Scientist: This site on a DUF503 domain-containing protein mixes exposed aromatic and aliphatic side chains with charged ones, across strands and loops. How does a nanobody cover the greasy parts while giving the polar groups partners?

The target is MIIYAEIECLLYESNSLKEKRSLIKKVLSKIKNDFNVSVAELDYHDLWQRTKLGIVTISNEKARAEKVIQSVLKMIDTFPELERTITEIERV

The starting nanobody is QVQLVESGGGLVQAGGSLRLSCAASGFTLSNSTVAWYRQAPGKEREWVAAIYLLVGRTKYADSVKGRFTISRDNAKNTVYLQMNSLKPEDTAVYYCYVEGRSAYWGQGTQVTVSA

Predicted structure:
Amino acid sequence: MIIYAEIECLLYESNSLKEKRSLIKKVLSKIKNDFNVSVAELDYHDLWQRTKLGIVTISNEKARAEKVIQSVLKMIDTFPELERTITEIERV
Amino acid sequence: QVQLVESGGGLVQAGGSLRLSCAASGFTLSNSTVAWYRQAPGKEREWVAAIYLLVGRTKYADSVKGRFTISRDNAKNTVYLQMNSLKPEDTAVYYCYVEGRSAYWGQGTQVTVSA
Repeated sequence: MIIYAEIECLLYESNSLKEKRSLIKKVLSKIKNDFNVSVAELDYHDLWQRTKLGIVTISNEKARAEKVIQSVLKMIDTFPELERTITEIERV
Repeated sequence: QVQLVESGGGLVQAGGSLRLSCAASGFTLSNSTVAWYRQAPGKEREWVAAIYLLVGRTKYADSVKGRFTISRDNAKNTVYLQMNSLKPEDTAVYYCYVEGRSAYWGQGTQVTVSA
């Protein structure tokens, strides 16, 4: 089972590309270190206050793959600088 | 083509009010972030206020809280900055900044507050 998610976020208090990159690097590193997923920023690379992340996970069990995705979303929601806006999940 | 037009700047005495407008054409502001920045001569550009239209939130710099109000008129595709109790230190060029799929800047409008 492969689950793919696209996650759009607003970044509060990010007033430069440097500030955005610093926050996104922290978020991506935590996702890569704490979860069995592949992750990348997919869009809005030159915007200061908006990002789109893509994540993908594979498991031999649907419930495990779904739990991994939901755990990543929950972790993203712990960042006060971020507000998750549009989340699209696809079972491949 | 996409354009942002700021208006409403001018000269005003301390304690007075001005209302700035940022009108967008070539795209709809809904789901955008609209922010106001200002730059005084010889100083770095500073953030003033933002409205996050996708989620309906507003945020303000500490220096303007309680004096400035950002609002929207969806029918006119316009965001406003109501500036009350103006001070000489509010003197600057005010810029509208919009983020949707892309980022856009207005050309700026001068605000001058005399003592």

Colleague: The strands present target E8, L10, R50, E83 and T85, while the loops carry Y12 and the stretch L47, W48, Q49. Every structure and binding verdict here is a prediction, with nothing measured. Numbering runs sequentially along each chain, without an antibody scheme. All changes are in the binder, and each step is compared with the template, the best design so far.

Scientist: Take Y52A/Y97Q/G100A. Y52 in CDR2 rests on target L10 and Y12, Y97 in CDR3 lies against target W48, and G100 grazes target Y44, L47 and R50.

Colleague: That is predicted to be severely damaging, and no reliable pose emerges. Removing both rings probably strips cover from separate hydrophobic patches, though their shares of the loss are unknown.

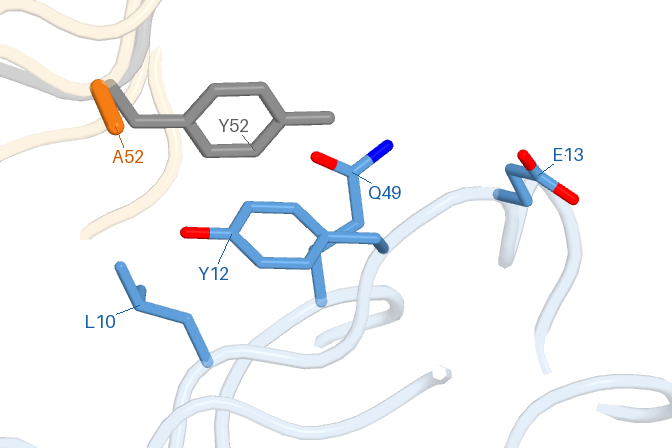
Y52A is laid onto the template's pose near target L10, Y12, E13 and Q49, with the old side chain gray, the new one orange and target residues blue. Dashes in these pictures mark polar contacts in a single prediction; only those that persist from model to model count as bonds in the text.

Scientist: What about N31E/Y97M/R101F? N31 in CDR1 makes a backbone hydrogen bond with target R50, Y97 meets target W48, and R101 brushes target Y44 and L47.

Colleague: The prediction is heavily damaging, with the binder's placement uncertain. Flexible methionine may replace a flat ring poorly, but either accompanying change could be responsible.

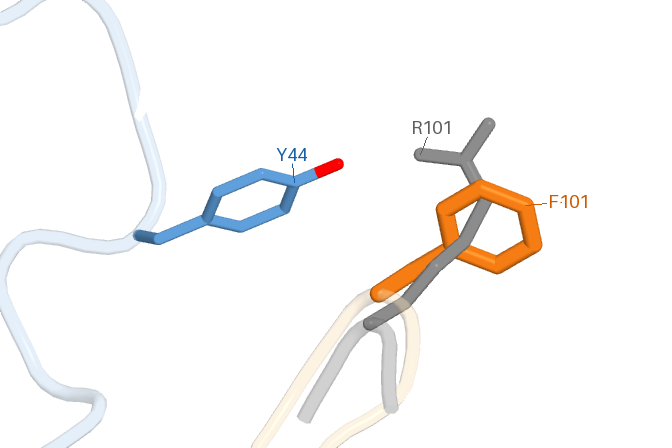
R101F is shown with target Y44.

Scientist: And N31W/V55L/G100D? N31 and G100 both border target R50, and V55 in CDR2 touches target L10 and E83.

Colleague: These are predicted to be very damaging, leaving no trustworthy complex. Every replacement is larger, so crowding is plausible, especially from tryptophan.

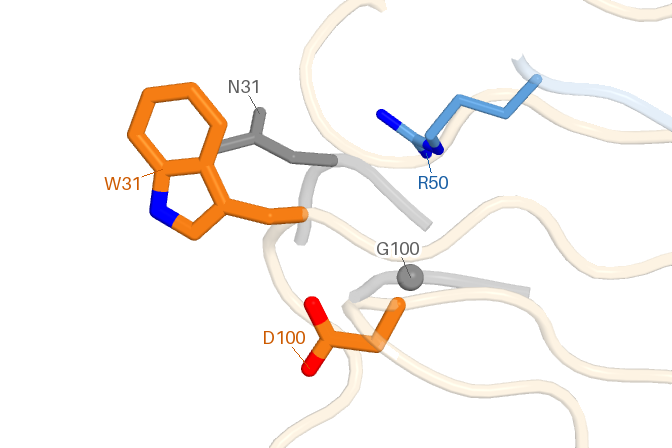
G100D and N31W appear beside target R50.

Scientist: Consider S32K/E99Y/G100D. S32 and G100 only skim the target, whereas E99 lies along target L47, W48 and Q49, hydrogen bonding to the backbone of the latter two.

Colleague: A strongly damaging result is predicted, without a dependable pose. A carboxylate can accept hydrogen bonds from neighboring backbone NH groups, an arrangement tyrosine would struggle to copy.

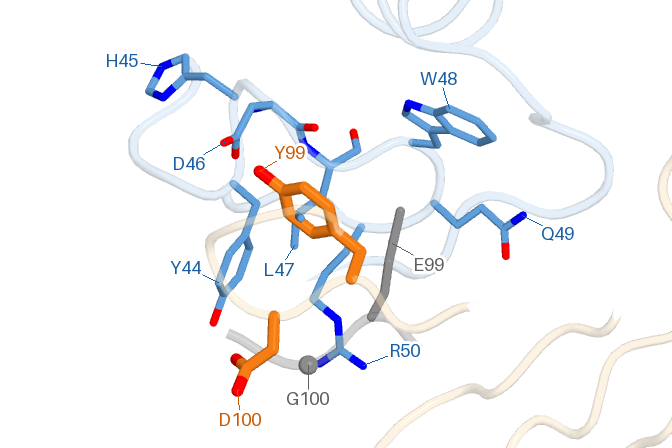
E99Y and G100D are laid onto the template's pose beside target Y44 through R50.

Scientist: How does K59M/Y97L/E99L fare? K59 leans on target Y12, while Y97 and E99 both contact target W48.

Colleague: It is predicted to be severely damaging, and the docking is unresolved. Hydrophobic side chains might seem to suit these rings, but leucine cannot hydrogen bond to the target's backbone, which may be part of the cost.

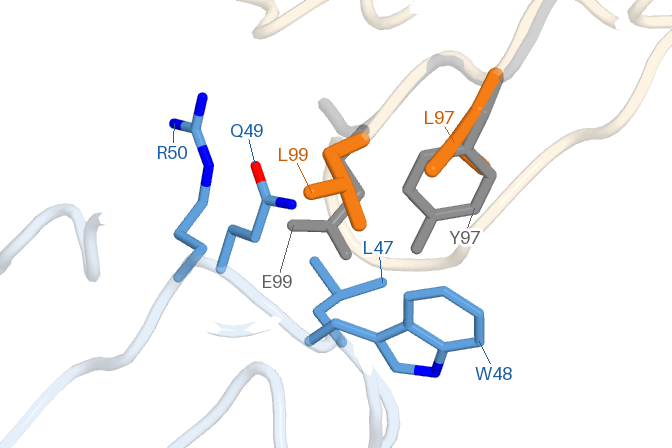
E99L and Y97L are placed on the template's pose near target L47, W48, Q49 and R50.

Scientist: Then T33H/Y52D/E99F? T33 lightly touches target L10, Q49 and R50, Y52 covers target L10 and Y12, and E99 holds the target's W48 loop.

Colleague: The set is predicted to be highly damaging, with no credible binding mode. It plausibly puts charge against a greasy patch while taking a hydrogen-bond acceptor from the loop.

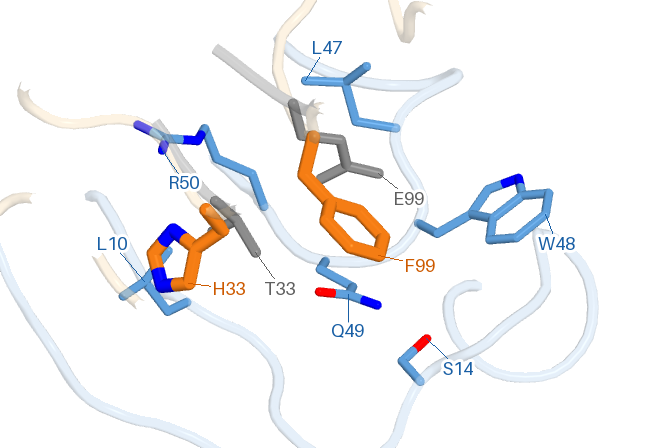
E99F and T33H are overlaid on the template's pose with target L10, S14 and L47 through R50.

Scientist: Y52L/L54S/V55T stays within CDR2. Y52 contacts target L10 and Y12, L54 contacts target T85, and V55 contacts target L10 and E83.

Colleague: Together they are predicted to be very damaging, and the pose becomes unreliable. The loop loses hydrophobic surface, which could loosen its hold on the strands, but no single change can be blamed.

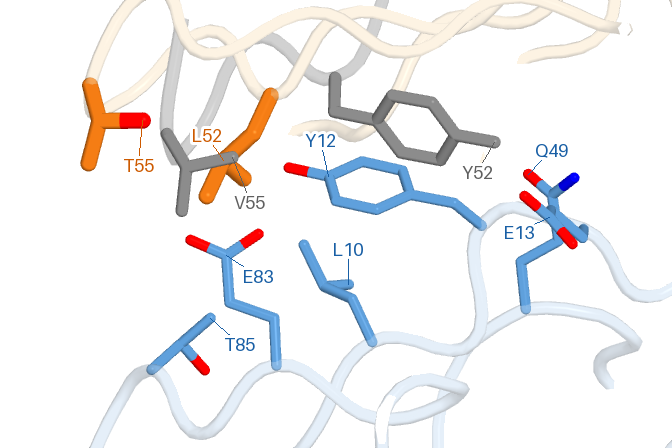
Y52L and V55T are shown near target L10, Y12, E83 and T85.

Scientist: What of Y52L/G100R/R101H? It replaces the ring on target L10 and Y12, plus residues with glancing contact to target Y44 and L47.

Colleague: Again the prediction is heavily damaging, with no settled pose. Leucine may lack tyrosine's reach, and the new arginine might be repelled by target R50.

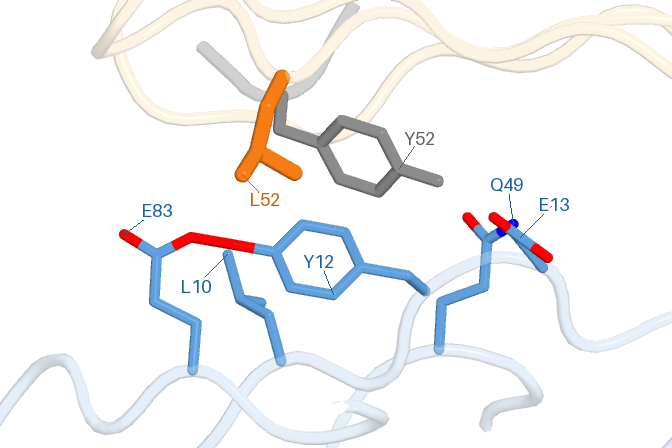
Y52L appears with target L10, Y12, E13, Q49 and E83.

Scientist: Now Y52L/V55I/E99D. Y52 and V55 share target L10, and E99 bonds to the backbone of target W48 and Q49.

Colleague: This is predicted to be severely damaging, and no convincing complex forms. Aspartate keeps the charge but may be too short. Since Y52L is also present, that remains a guess.

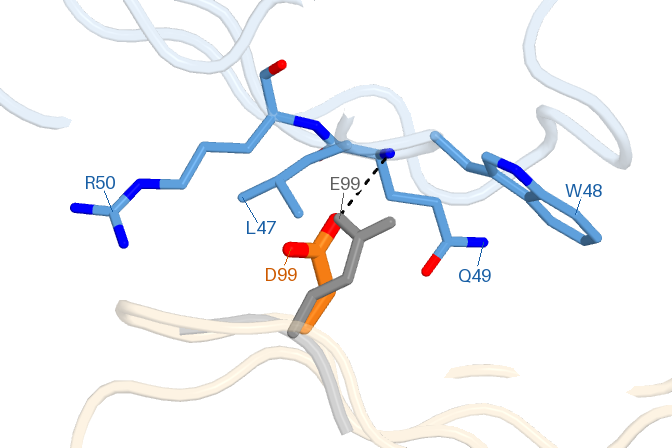
E99D is shown beside target L47, W48, Q49 and R50.

Scientist: How about T33I/G100Y/R101T? T33 just reaches target L10, Q49 and R50, while G100 and R101 skirt target Y44 and L47.

Colleague: It is predicted to be tolerated, essentially neutral, so the template stays. Binder I33 packs against target L10, Q49 and R50, and binder Y100 makes a backbone hydrogen bond with target R50. Binder Y52 adds packing and a hydrogen bond to target Q49. These positions apparently have room, although the added contacts bring no net predicted gain.

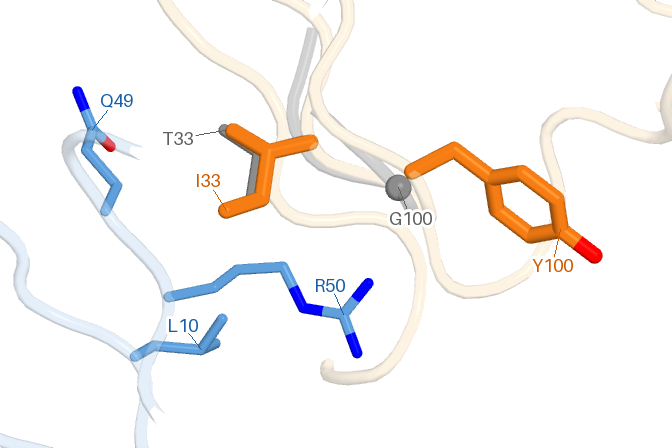
T33I and G100Y are drawn with target L10, Q49 and R50.

Scientist: And N31K/S32H/R57Y? N31 and S32 sit by target R50. R57 packs and hydrogen bonds with target Y12 and forms a salt bridge with target E83.

Colleague: The combination is predicted to be strongly damaging, with no reliable placement. Lysine brings positive charge near target R50, and tyrosine may be too rigid between target Y12 and E83. Either could contribute.

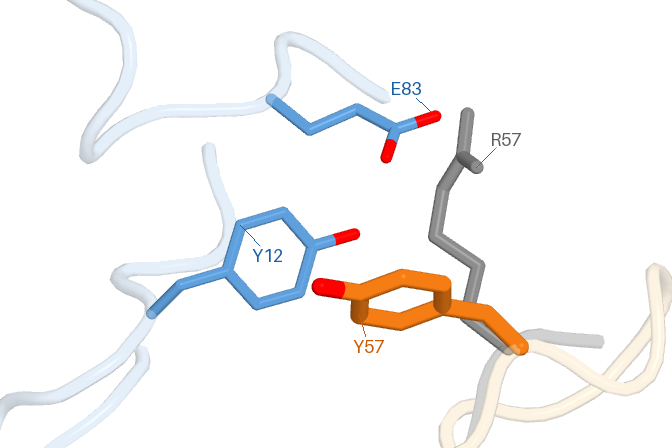
R57Y is laid onto the template's pose beside target Y12 and E83.

Scientist: Take Y97R/G100E/S102I in CDR3. Y97 rests on target W48, G100 grazes target Y44, L47 and R50, and S102 grazes target L47.

Colleague: This is predicted to be strongly advantageous and becomes the template. Binder R97 still packs on target W48 and adds a hydrogen bond to target Q49. Binder E100 makes a backbone hydrogen bond with target R50, as binder N31 loses its own, and binder I102 remains peripheral. Arginine's flat, charged end suits a tryptophan face, and glutamate may complement target R50, but the credit belongs to the set.

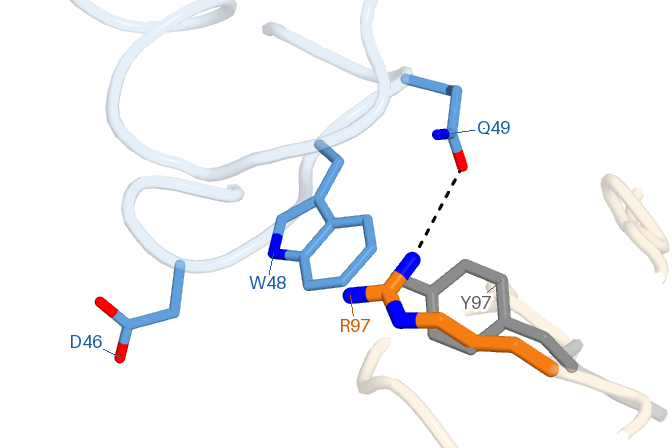
Y97R is shown with target D46, W48 and Q49.

Scientist: From there, Y52F/R97T/E100S? Y52 covers target L10 and Y12, R97 engages target W48 and Q49, and E100 has that backbone bond with target R50.

Colleague: The prediction is very damaging, and the pose is no longer dependable. Threonine probably cannot span target W48 and Q49. With the other changes present, this says little about binder Y52's hydroxyl.

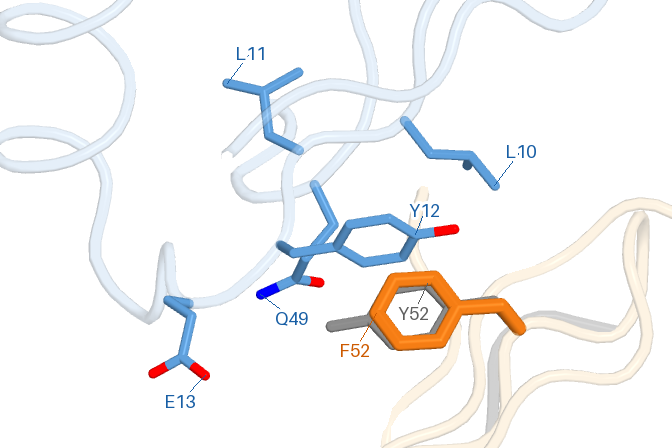
Y52F is placed on the template's pose near target L10 through E13 and Q49.

Scientist: What about L29S/T33I/R57N? L29 has no lasting target contact, T33 now packs against target Q49, and R57 engages target Y12 and E83.

Colleague: These changes are predicted to be advantageous and are carried forward. Binder I33 spreads over target L10, Y12, Q49 and R50, perhaps filling space better than threonine. Binder N57 hydrogen bonds to target E83, so the salt bridge seems dispensable, and binder S29 stays clear. Binder N31 gains bonds to target E8 and R50. In the framework, Y37 and W47 release target N15, and Y37 bonds to target S14's backbone.

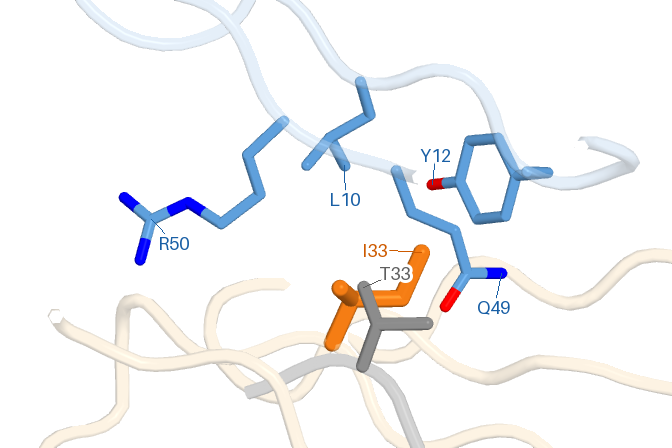
T33I is drawn among target L10, Y12, Q49 and R50.

Scientist: Then I33T/K59R/E100Q? I33 has that broad packing, K59 leans on target Y12, and E100 bonds through backbone with target R50.

Colleague: It is predicted to be damaging, so the template stands. Binder T33 keeps target L10 and hydrogen bonds to target Q49, but covers less. Binder R59 stays on target Y12 and gains a salt bridge to target E83. Binder Q100 keeps the backbone bond, while binder E99 loses one to target R50. Lost packing and lost negative charge may outweigh the new polar contacts.

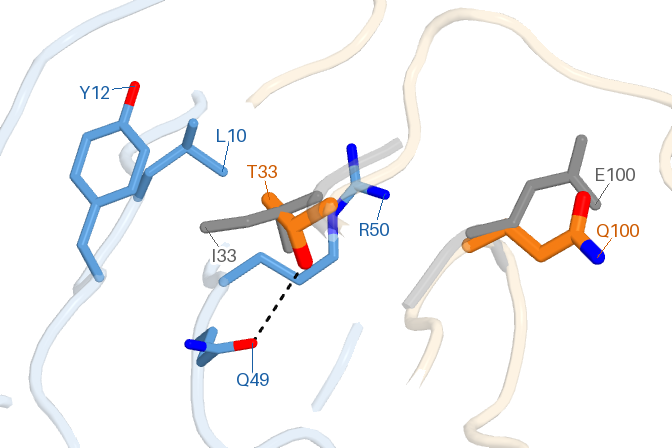
I33T and E100Q appear with target L10, Y12, Q49 and R50.

Scientist: Consider N31R/Y52N/E100K. N31 hydrogen bonds to target E8 and R50, Y52 covers target L10, Y12 and T85, and E100 adjoins target R50.

Colleague: A severely damaging outcome is predicted. Binder R31 only brushes target I86, and binder K100 only brushes target Y44. Binder N52 hydrogen bonds to target E83 but gives up the packing. Binder E99 and R45 lose bonds to the backbone of target R50 and N15, respectively. The missing ring and added positive charge around target R50 are both plausible causes.

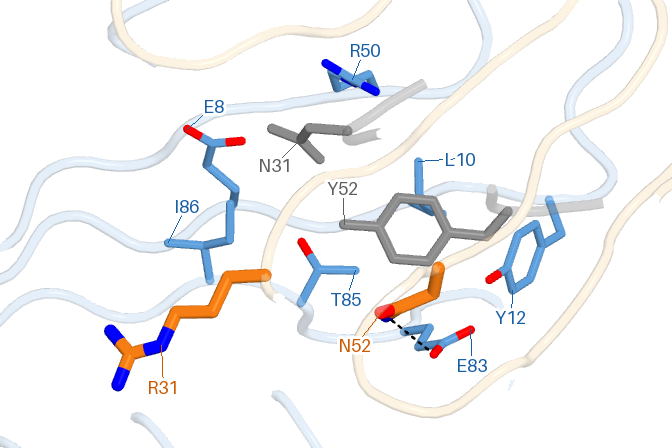
Y52N and N31R are shown near target E8, L10, Y12, R50, E83, T85 and I86.

Scientist: And A50V/K59W/E99Q? Binder A50 skims target Y12 and Q49, K59 touches target Y12, and E99 bonds along the backbone of target W48 through R50.

Colleague: That is predicted to be heavily damaging, with no credible pose. Glutamine keeps the length but trades an acceptor oxygen for a donor, which may suit this backbone poorly. Crowding near target Y12 is another possibility.

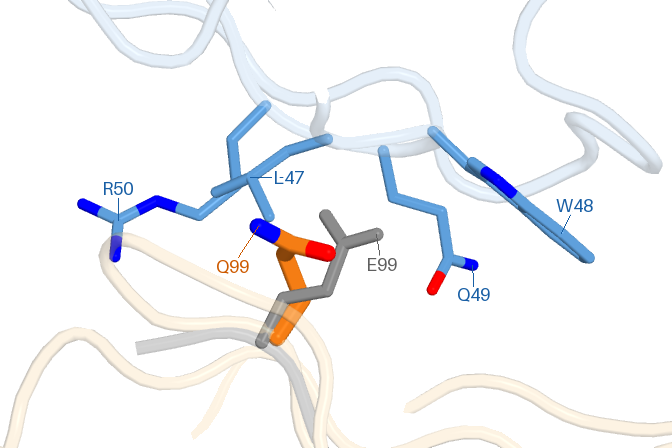
E99Q is laid onto the template's pose beside target L47, W48, Q49 and R50.

Scientist: What about S32T/I51R/V55T? In this template, none of those residues keeps steady contact with the target.

Colleague: The set is predicted to be advantageous and becomes the template. The new side chains make no steady contact either. Binder N57 gains packing and a hydrogen bond with target Y12, while binder R45 loses its bond to target N15. The loops may settle differently, but the contacts do not clearly explain the gain.

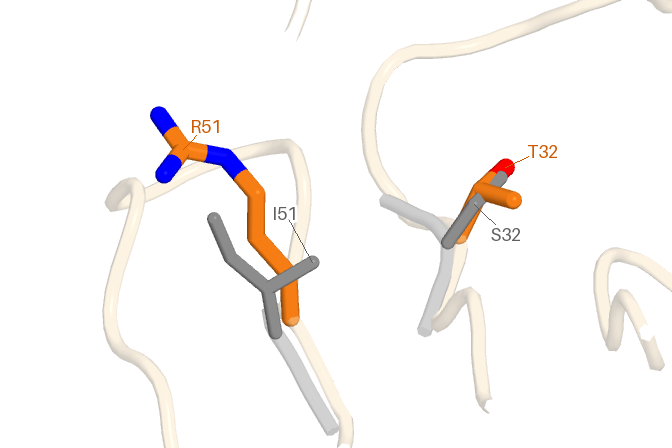
S32T and I51R are shown with no target residue close enough to draw.

Scientist: Which design is best overall?

Colleague: That last template, predicted to be far better than the start, with a confidently modelled interface. It carries L29S/S32T/T33I/I51R/V55T/R57N/Y97R/G100E/S102I.

Its sequence is QVQLVESGGGLVQAGGSLRLSCAASGFTSSNTIVAWYRQAPGKEREWVAARYLLTGNTKYADSVKGRFTISRDNAKNTVYLQMNSLKPEDTAVYYCRVEERIAYWGQGTQVTVSA

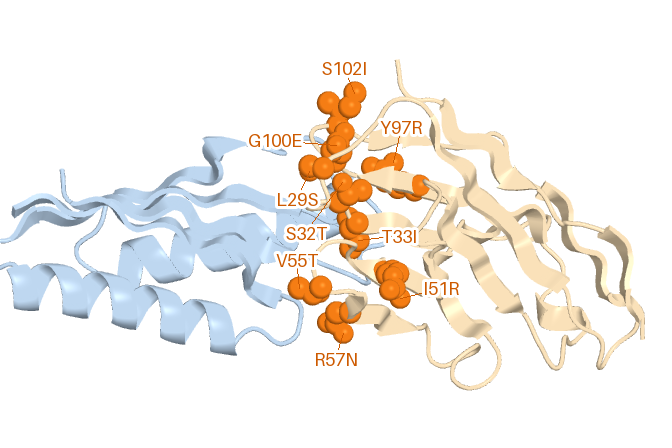
The whole final complex has the target pale blue, the binder pale orange and side chains that differ from the start as orange spheres.

Scientist: So what does this target want from a binder?

Colleague: The predictions favor binder E99 reaching the backbone of target W48, Q49 and R50, with binder R97 and framework Y37 and W105 around target W48. They favor hydrophobic cover too, from binder Y52 over target L10, Y12 and T85, and binder I33 against target Y12, Q49 and R50. Compact polar side chains suit the edges, with binder N31 bonding to target E8 and R50, and binder N57 to target Y12 and E83. Binder K59 packs on target Y12, and binder E100 sits by target R50.

They disfavor replacing binder Y52, E99 or N31, putting uncharged, nonaromatic side chains at binder 97, and adding positive charge near target R50. An extra salt bridge does not guarantee a predicted gain. Because the changes always come in groups, these preferences are inferences from the overall pattern.